The binder, a nanobody, covered a mostly helical surface of a DUF2089 domain-containing protein. This surface combined aliphatic and aromatic side chains with several acidic and basic ones, and took in a short loop between helices.

Target sequence: MIKEWNELTRLTGGAALVVERVRLAESGIAIEGEFAPPVLATLSAEDQVFIMAFIGAHGSIKDMERLFGISYPTVKNRLDKLANRLKMVEFEAMPRPAADSSKDVLEMLERGEISADEAVRRLE

Starting nanobody sequence: EVQLVESGGGVVQPGGSLRLSCAASGFRLIFVTEYWYRQAAGIERELIASIFTFGDTSYADSVKGRFTISRDNSENTMYLQMNSLRAEDTGLYYCVKYNPFADPGDKRGLVWGQGTLVTVSS

In silico complex, binder last:
């Protein structure tokens, strides 16, 4: 009998897992080794549902509020926590360069990215 | 306002069956963990069945194999099928919804019903 994955993760209590043996469901072929589960499989059932709902709502925060009965800041806070935990792809917004950095401003001027007037303004 | 209303309690002979229902009103919350608790006279409340977000279930040893929790999200209703009832199953049965996404301390994060009485007697 094949049990749901979340029954396993309730037993493990969020401990880091190593998968040692899998069996292909159709063929019955078994593969043994030491495999790390993907990061999405390490999430709690609740976090998985939250992400699935976010995708299903096409990113609508209002829909998330309604679906889960929670406030806008609560949705935003949970999305922020999930994004941080799933930082396999880091979205480093290019830090807005301190536009007052003389080195950066001079490089931008040299590349033609800003005018001389703009460069003078930023160096003040 | 969020309300949970249990129904289906009653008097039944040992070995009999009952099905309890828990209807939610006031909002539609389908991505939560839901529970059945029971309380016999003079005893602490006992968690007897859980159904989790993805539909996986858990049971107390005292009811395992005899009770089945289920839910119908389209009707916003949870059920407890109780088979092979025994005298010790007599008690007040409560349904509970837990919203794991609610802020800590938000009373809407954990909602209890008022209970339905089950009496198993010959």
């Amino acid at each position: 009998m094949i049990k749901e994955w979340n029954e396993l993760t309730r037993l493990t209590g969020g401990a880091a897992l190593v998968v040692e043996r899998v069996r292909l469901a159709e063929s019955g072929i078994a593969i043994e080794g030491e495999f790390a589960p993907p990061v999405l499989a390490t999430l709690s059932a609740e976090d998985q549902v939250f992400i699935m709902a976010f995708i299903g709502a096409h990113g609508s925060i209002k829909d998330m509020e309604r679906l889960f009965g929670i406030s806008y800041p609560t949705v935003k806070n949970r999305l922020d926590k999930l994004a941080n935990r799933l930082k396999m792809v880091e979205f480093e917004a290019m830090p807005r360069p301190a536009a007052d950095s003389s080195k950066d401003v001079l490089e931008m001027l040299e590349r033609g990215e800003i005018s001389a007037d703009e460069a003078v303004r930023r160096l003040e | 306002e969020v309300q949970l209303v249990e129904s289906g309690g009653g008097v039944v002979q040992p070995g009999g069956s009952l099905r309890l229902s828990c209807a939610a009103s006031g909002f539609r919350l389908i991505f939560v963990t839901e529970y059945w608790y029971r309380q016999a006279a003079g005893i602490e409340r006992e968690l007897i069945a859980s159904i989790f977000t993805f539909g996986d279930t858990s049971y107390a040893d005292s009811v395992k194999g005899r009770f089945t929790i289920s839910r119908d999200n389209s009707e916003n209703t949870m059920y407890l099928q109780m088979n092979s009832l025994r005298a010790e199953d007599t008690g007040l049965y409560y349904c509970v919804k837990y919203n794991p996404f609610a802020d800590p301390g938000d009373k809407r994060g954990l909602v209890w019903g008022q209970g339905t009485l089950v009496t198993v007697s010959s």

Residues were numbered sequentially along each chain, not by an antibody convention. All structures and effects on binding were computed rather than measured. Each step made substitutions in the parent sequence, meaning the best design up to that point.

## Step 1: Phe52Trp

According to the prediction, Phe52Trp made the binder no better or worse at holding the target. The starting design could not be placed reliably on the target, and enlarging this CDR2 aromatic ring did not change that. The substitution was not kept.

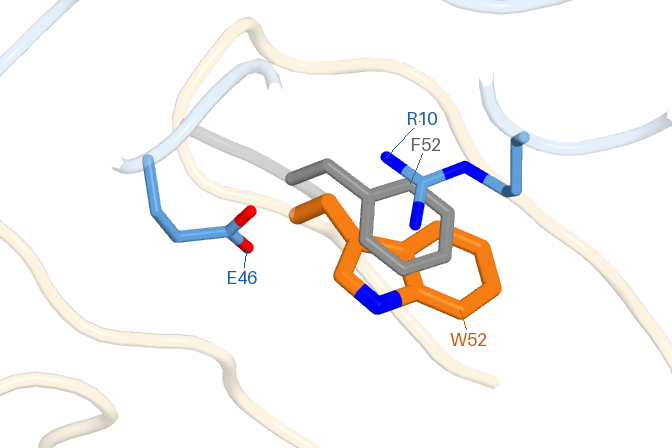
Phe52Trp with target Arg10 and Glu46, showing the old side chain in gray, the new one in orange and target residues in blue. Only one of the repeated predictions is pictured each time, with dashes for its possible hydrogen bonds; the text follows the consensus of the predictions, so the two can differ.

## Step 2: Arg28Ile

With Arg28Ile swapped in, the binder was expected to bind much like the parent sequence, which was retained. Exchanging a positive charge in CDR1 for a branched hydrocarbon left the binding mode unresolved.

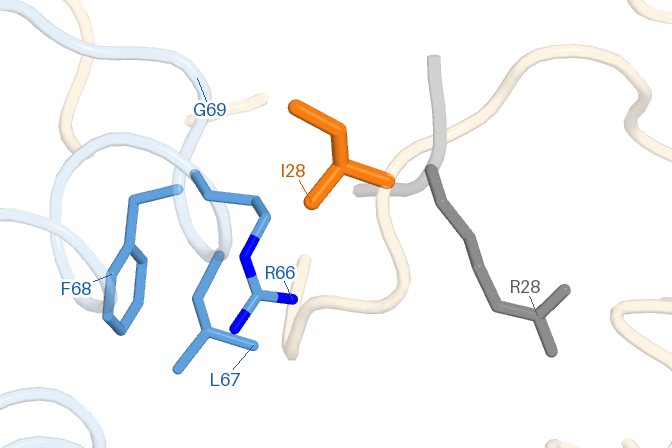
Arg28Ile with target Arg66, Leu67, Phe68 and Gly69.

## Step 3: Thr33Asn/Ala102Leu

In the Thr33Asn/Ala102Leu variant, the predicted hold on the target was weaker. An amide replaced a hydroxyl in CDR1 and CDR3 gained bulk, but there were no trustworthy contacts to explain the decline. Both substitutions were dropped.

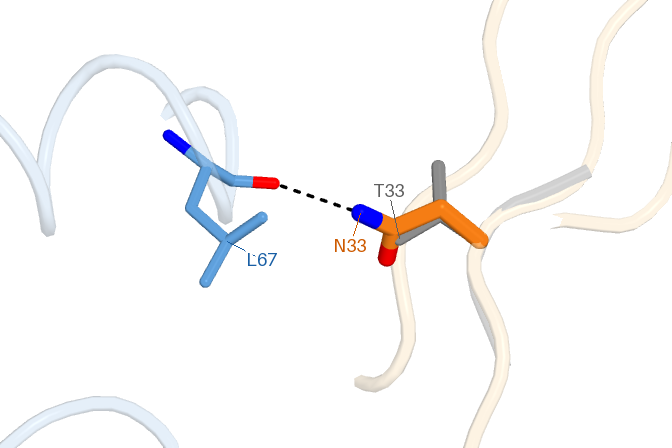
Thr33Asn with target Leu67, the old binder superimposed on the new pose.

## Step 4: Phe31Ser/Phe52Ile

Once Phe31Ser/Phe52Ile was made, the modelled interaction was undermined, and the parent sequence stood. CDR1 and CDR2 each lost an aromatic ring. This may have removed useful packing surface, although neither design had a dependable pose in which to check.

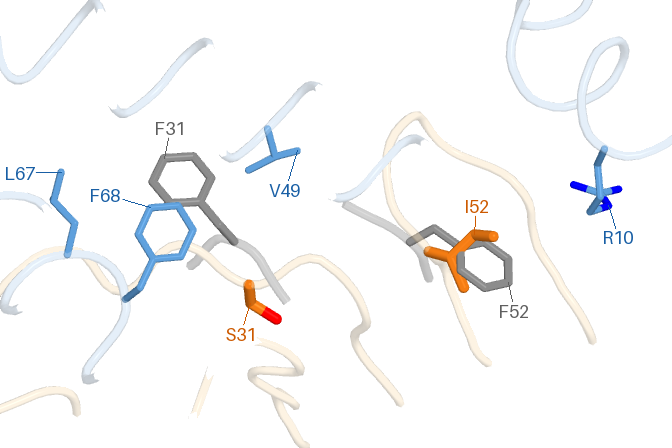
Phe31Ser/Phe52Ile with target Arg10, Val49, Leu67 and Phe68.

## Step 5: Leu29Val/Asp103Asn

For Leu29Val/Asp103Asn, predicted affinity was diminished relative to the parent sequence. The pair shortened a CDR1 side chain and neutralized a CDR3 carboxylate. The binder's placement remained too uncertain to suggest a cause, and the variant was set aside.

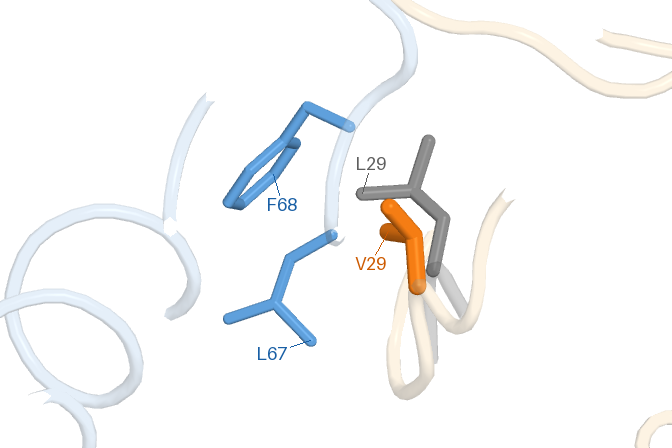
Leu29Val with target Leu67 and Phe68, the old binder superimposed on the new pose.

## Step 6: Val32Phe/Phe101Tyr

The prediction indicated that Val32Phe/Phe101Tyr made the binder better at holding the target. A well-defined pose emerged, with Phe32 of CDR1 resting against target Phe68. In CDR3, Tyr101 contacted target Glu46, Phe50, Phe68, Ile70 and Arg78, and hydrogen-bonded to the Glu46 backbone. Aromatic rings plausibly suited this partly hydrophobic patch, although the gain could not be assigned to either substitution alone. The variant became the parent sequence.

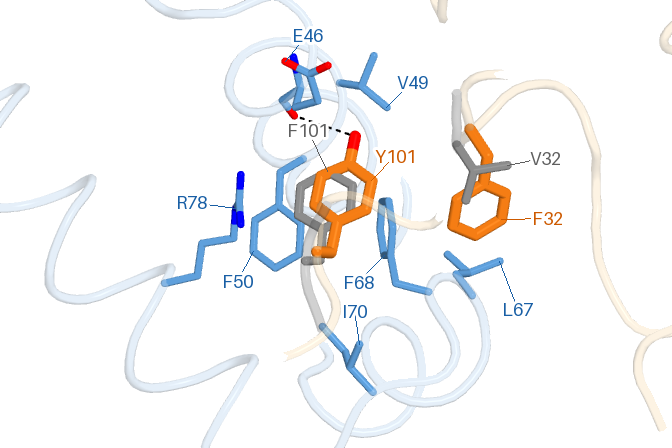
Val32Phe/Phe101Tyr with target residues including Glu46, Phe50, Phe68, Ile70 and Arg78.

## Step 7: Glu34Met

Swapping in Glu34Met gave a far stronger predicted binder, which was carried forward. Neither side chain at this CDR1 position touched the target consistently, so the effect appeared indirect. Elsewhere, binder Phe27 now met target Phe68, while binder Arg28 lay against target Leu67 and formed a backbone-to-backbone hydrogen bond with it. Binder Asn99 lost its hydrogen bond to the target Phe68 backbone, and Tyr101 its packing against target Glu46. Replacing a carboxylate with a flexible nonpolar side chain may have helped CDR1 settle onto the target.

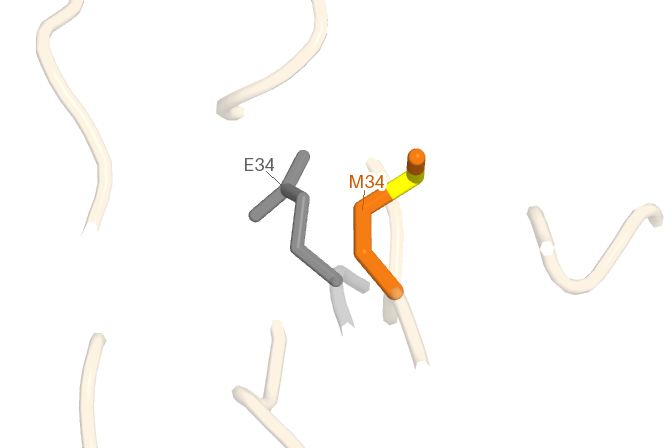
Glu34Met, with no target residue near enough to be drawn.

## Step 8: Arg28Ile/Phe52Asp

In the Arg28Ile/Phe52Asp variant, the computed hold was far weaker, and the pair was rejected. Binder Arg28 had engaged target Leu67 and binder Phe52 had leaned on target Arg10, but the variant could no longer be positioned reliably. An aromatic face can pack well against arginine, and aspartate may have been a poor substitute despite its complementary charge. Arg28Ile could not be excused, however, since its neutral result in step 2 came from a design with no settled pose.

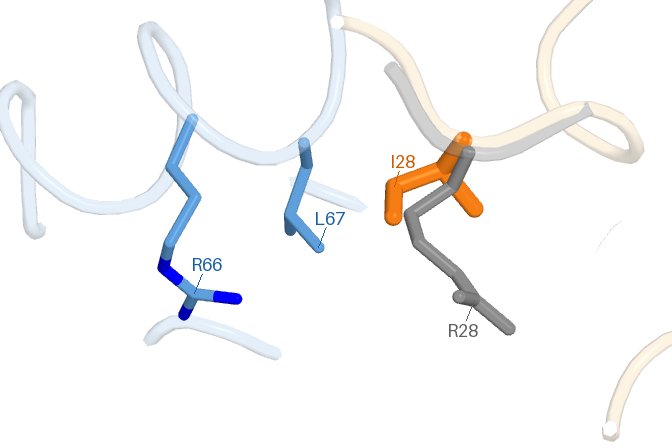
Arg28Ile with target Arg66 and Leu67, the variant superimposed on the earlier design's pose.

## Step 9: Thr53Leu/Tyr98Arg

After Thr53Leu/Tyr98Arg was made, the predicted interaction was preserved at about its previous level. In CDR2, Thr53 had touched only target Val49, whereas leucine also reached Ala45 and Glu46. In CDR3, Arg98 formed a salt bridge with target Glu46 where tyrosine had packed against it. Binder Phe54 lost contact with target Gln48. The new contacts brought no net benefit, and the parent sequence was unchanged.

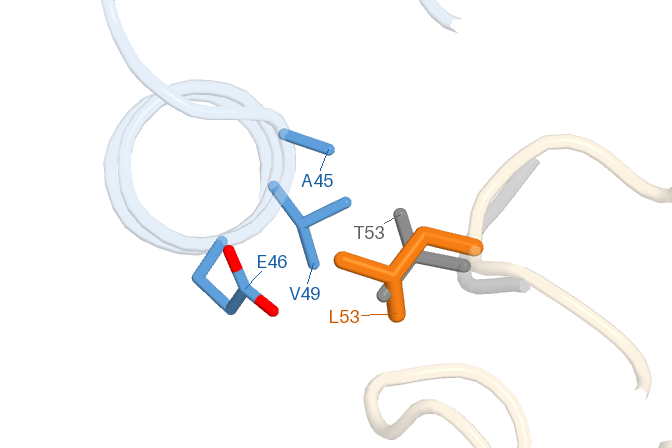
Thr53Leu with target Ala45, Glu46 and Val49.

## Step 10: Phe52Leu/Tyr101Phe

With Phe52Leu/Tyr101Phe, predicted affinity fell far below that of the parent sequence. The binder gave up the ring facing target Arg10 and the hydroxyl of the tyrosine lying among target Phe50, Phe68, Ile70 and Arg78. Although both substitutions were chemically conservative, no reliable pose remained. Either loss could have been responsible, and neither substitution was kept.

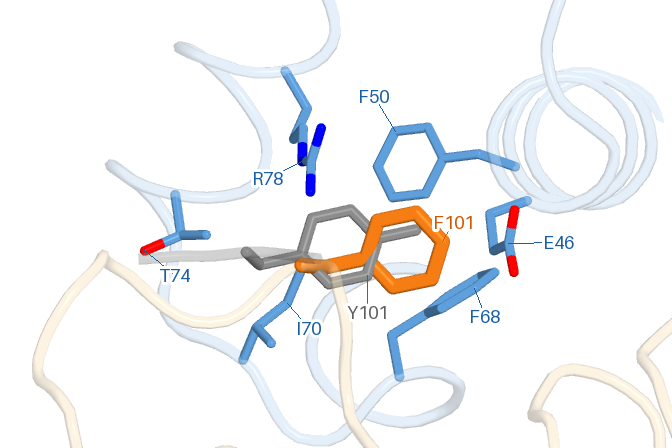
Tyr101Phe with target Glu46, Phe50, Phe68, Ile70, Thr74 and Arg78.

## Step 11: Phe52Glu/Asp56Ile

According to the prediction, Phe52Glu/Asp56Ile made the binder far worse at holding the target. In CDR2, Asp56 had formed a salt bridge with target Arg10 while lying near the like charges of target Glu4 and Glu7. Glu52 took over the bridge, and Ile56 packed against target Asn6, Glu7 and Arg10. Relocating the charge apparently could not replace the original pairing of ring and carboxylate. The CDR1 contacts of Phe27 and Arg28 also disappeared, and the variant was discarded.

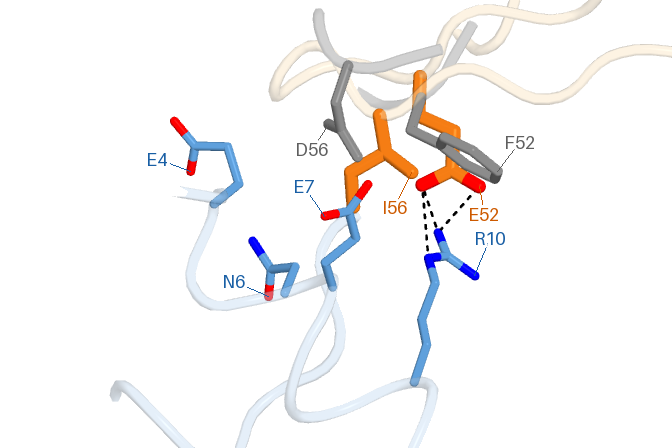
Phe52Glu/Asp56Ile with target Glu4, Asn6, Glu7 and Arg10.

## Step 12: Arg28Leu/Thr33Arg

With Arg28Leu/Thr33Arg swapped in, the nanobody ended up a weaker predicted binder and was not pursued. Leu28 kept neither of arginine's interactions with target Leu67. Binder Thr33 had hydrogen-bonded to target Glu46, and Arg33 made a salt bridge there instead, but also approached the positive charge of target Arg10. The pose shifted, moving binder Phe52 from target Arg10 to Ala45, Glu46 and Val49, while binder Phe27 and Phe31 parted from target Phe68 and Val49, respectively. Arginine may have been too long for position 33, though its effect was not isolated.

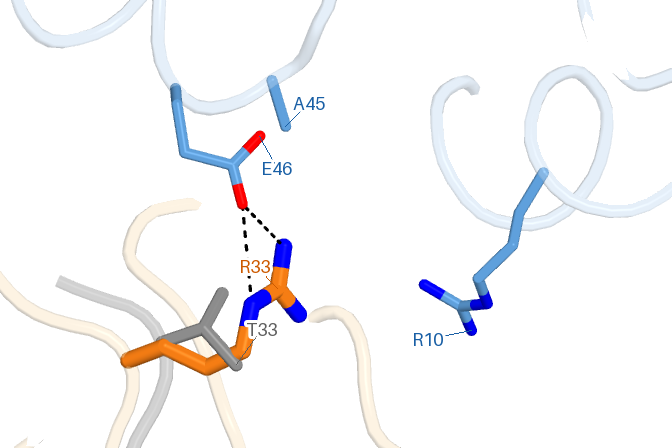
Thr33Arg with target Arg10, Ala45 and Glu46.

## Step 13: Gly26Ser/Phe27Val

In the Gly26Ser/Phe27Val variant, the modelled hold was far weaker, so the parent sequence remained. In CDR1, Gly26 had grazed target Arg66, Phe68 and Gly69, and Phe27 had packed against Phe68. Neither replacement kept a stable contact. Binder Arg28 also released target Leu67, and binder Phe31 lost target Ala53. Valine was plausibly too short to stand in for the ring, and new CDR3 contacts through Asn99, Pro100 and Tyr101 did not compensate.

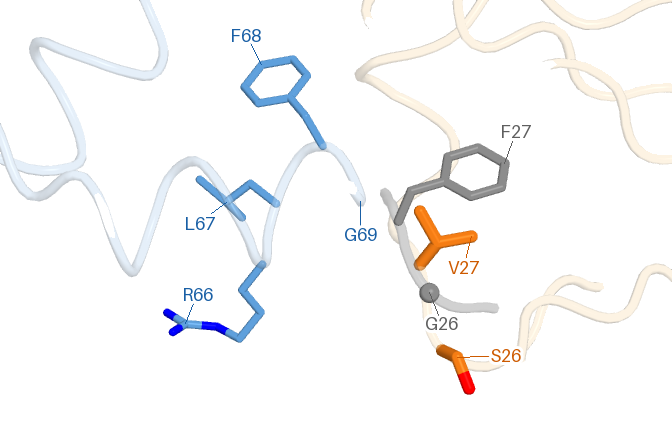
Gly26Ser/Phe27Val with target Arg66, Leu67, Phe68 and Gly69.

## Step 14: Phe54Leu

Once Phe54Leu was made, the predicted interaction was severely undermined. The CDR2 phenylalanine had spanned target Glu4, Asn6, Ala45, Gln48, Val49 and Met52, whereas leucine reached only Ala45, Gln48 and Val49. Binder Phe27 and Arg28 again lost their contacts. This single substitution, which was not retained, suggested that the site required the breadth of an aromatic ring and that hydrophobicity alone was insufficient.

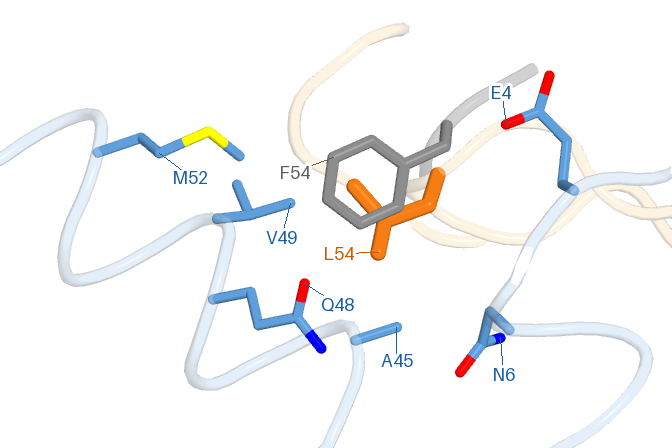
Phe54Leu with target Glu4, Asn6, Ala45, Gln48, Val49 and Met52.

## Step 15: Thr53Val/Phe54Tyr

For Thr53Val/Phe54Tyr, computed affinity improved, and the variant became the parent sequence. Valine, similar in shape to threonine but nonpolar, kept the contact with target Val49 and added Ala45. Tyr54 preserved the ring's contacts except that with target Glu4, and gained a hydrogen bond to target Gln48. The pair seemed to match the mixed polarity of this helical surface with little change in shape, although their separate contributions were unknown.

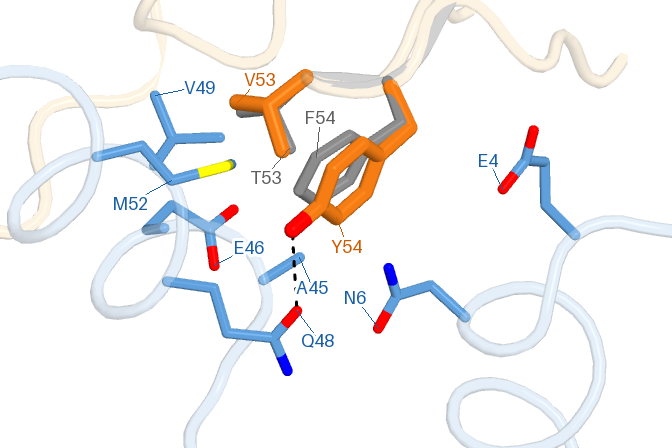
Thr53Val/Phe54Tyr with target residues including Asn6, Ala45, Gln48, Val49 and Met52.

## Step 16: Asp56Pro

Asp56Pro was predicted to make the binder far worse at holding the target, and was rejected. Proline still touched target Glu7 and removed the like charge beside it, but forfeited the salt bridge to target Arg10. Hydrogen bonds from binder Tyr54 to target Gln48 and from binder Asp103 to target Ser71 were also lost, while binder Val2 gained a contact with target Gly69. The missing salt bridge, proline's constraint on the CDR2 backbone, or both could have explained the decline.

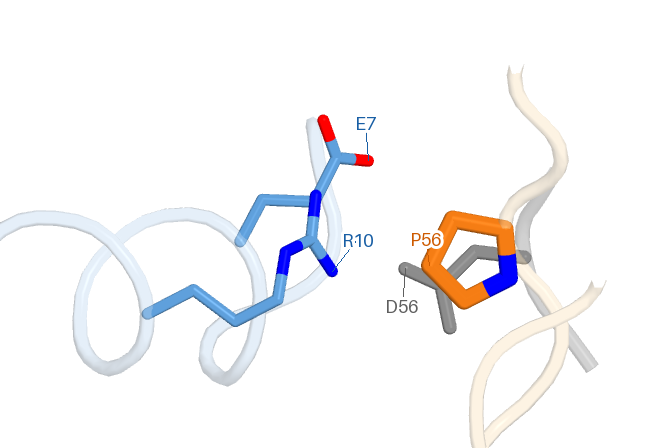
Asp56Pro with target Glu7 and Arg10.

## Step 17: Gly26Ser/Arg108Asp

Swapping in Gly26Ser/Arg108Asp left predicted binding about the same, and the parent sequence was kept. Ser26, like glycine, only brushed target Arg66 and Gly69, which pointed to Phe27Val as the likelier cause of the loss in step 13. In CDR3, Asp108 removed a positive charge near target Arg78 and Lys81 but found no stable partner. Binder Tyr98 gained contact with target Glu46, while binder Asp103 lost hydrogen bonds to target Ser71 and Thr74, perhaps offsetting any benefit.

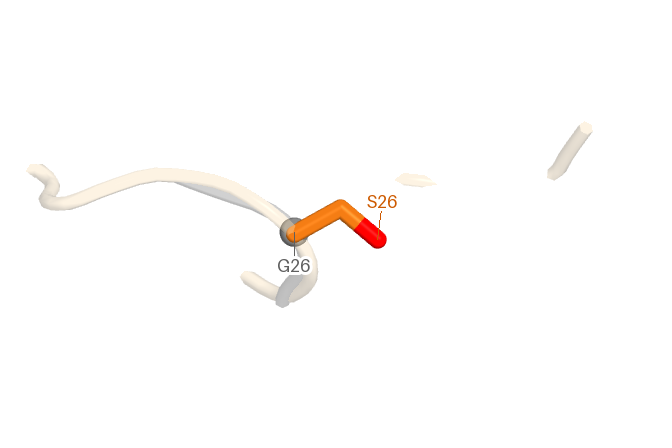
Gly26Ser, with no target residue near enough to be drawn.

## The resulting interface

The best design was that of step 15, which carried Val32Phe/Glu34Met/Thr53Val/Phe54Tyr/Phe101Tyr and was predicted to bind far better than the start.

Final nanobody sequence: EVQLVESGGGVVQPGGSLRLSCAASGFRLIFFTMYWYRQAAGIERELIASIFVYGDTSYADSVKGRFTISRDNSENTMYLQMNSLRAEDTGLYYCVKYNPYADPGDKRGLVWGQGTLVTVSS

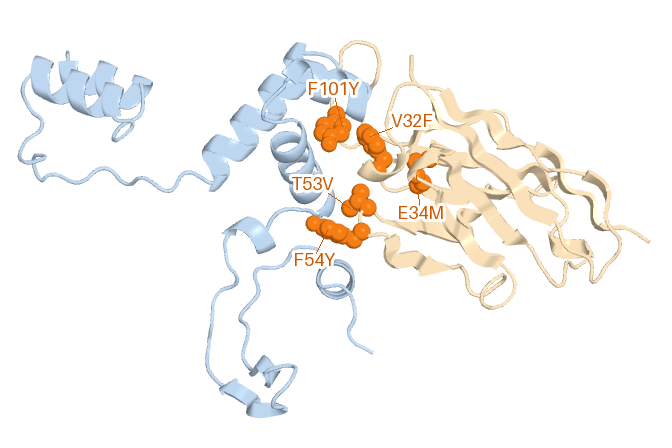
The whole final complex, with the target in pale blue, the binder in pale orange and side chains that differ from the start as orange spheres.

The predictions favored an aromatic cover over the target's hydrophobic residues. Binder Phe27, Phe31, Phe32 and Tyr101 converged on target Phe68, while a small nonpolar residue at binder position 53 and a tyrosine at 54 covered target Ala45 and Val49. Around this core, binder Phe52 and Asp56 met target Arg10 with a ring and a carboxylate. Hydrogen bonds joined the binder's Arg28 backbone to target Leu67, its Thr33 to target Glu46, and its CDR3 to target Ser71, Thr74 and Arg78. Methionine was strongly preferred to glutamate at binder position 34, despite making no steady contact.

The predictions disfavored leucine at binder position 54, proline at 56, and every variant that removed a ring from 27, 31 or 52, although those rings were only removed alongside other substitutions. No variant with a new salt bridge improved on its parent sequence. The favored designs kept their aromatic side chains and held CDR1 against target Leu67 and Phe68.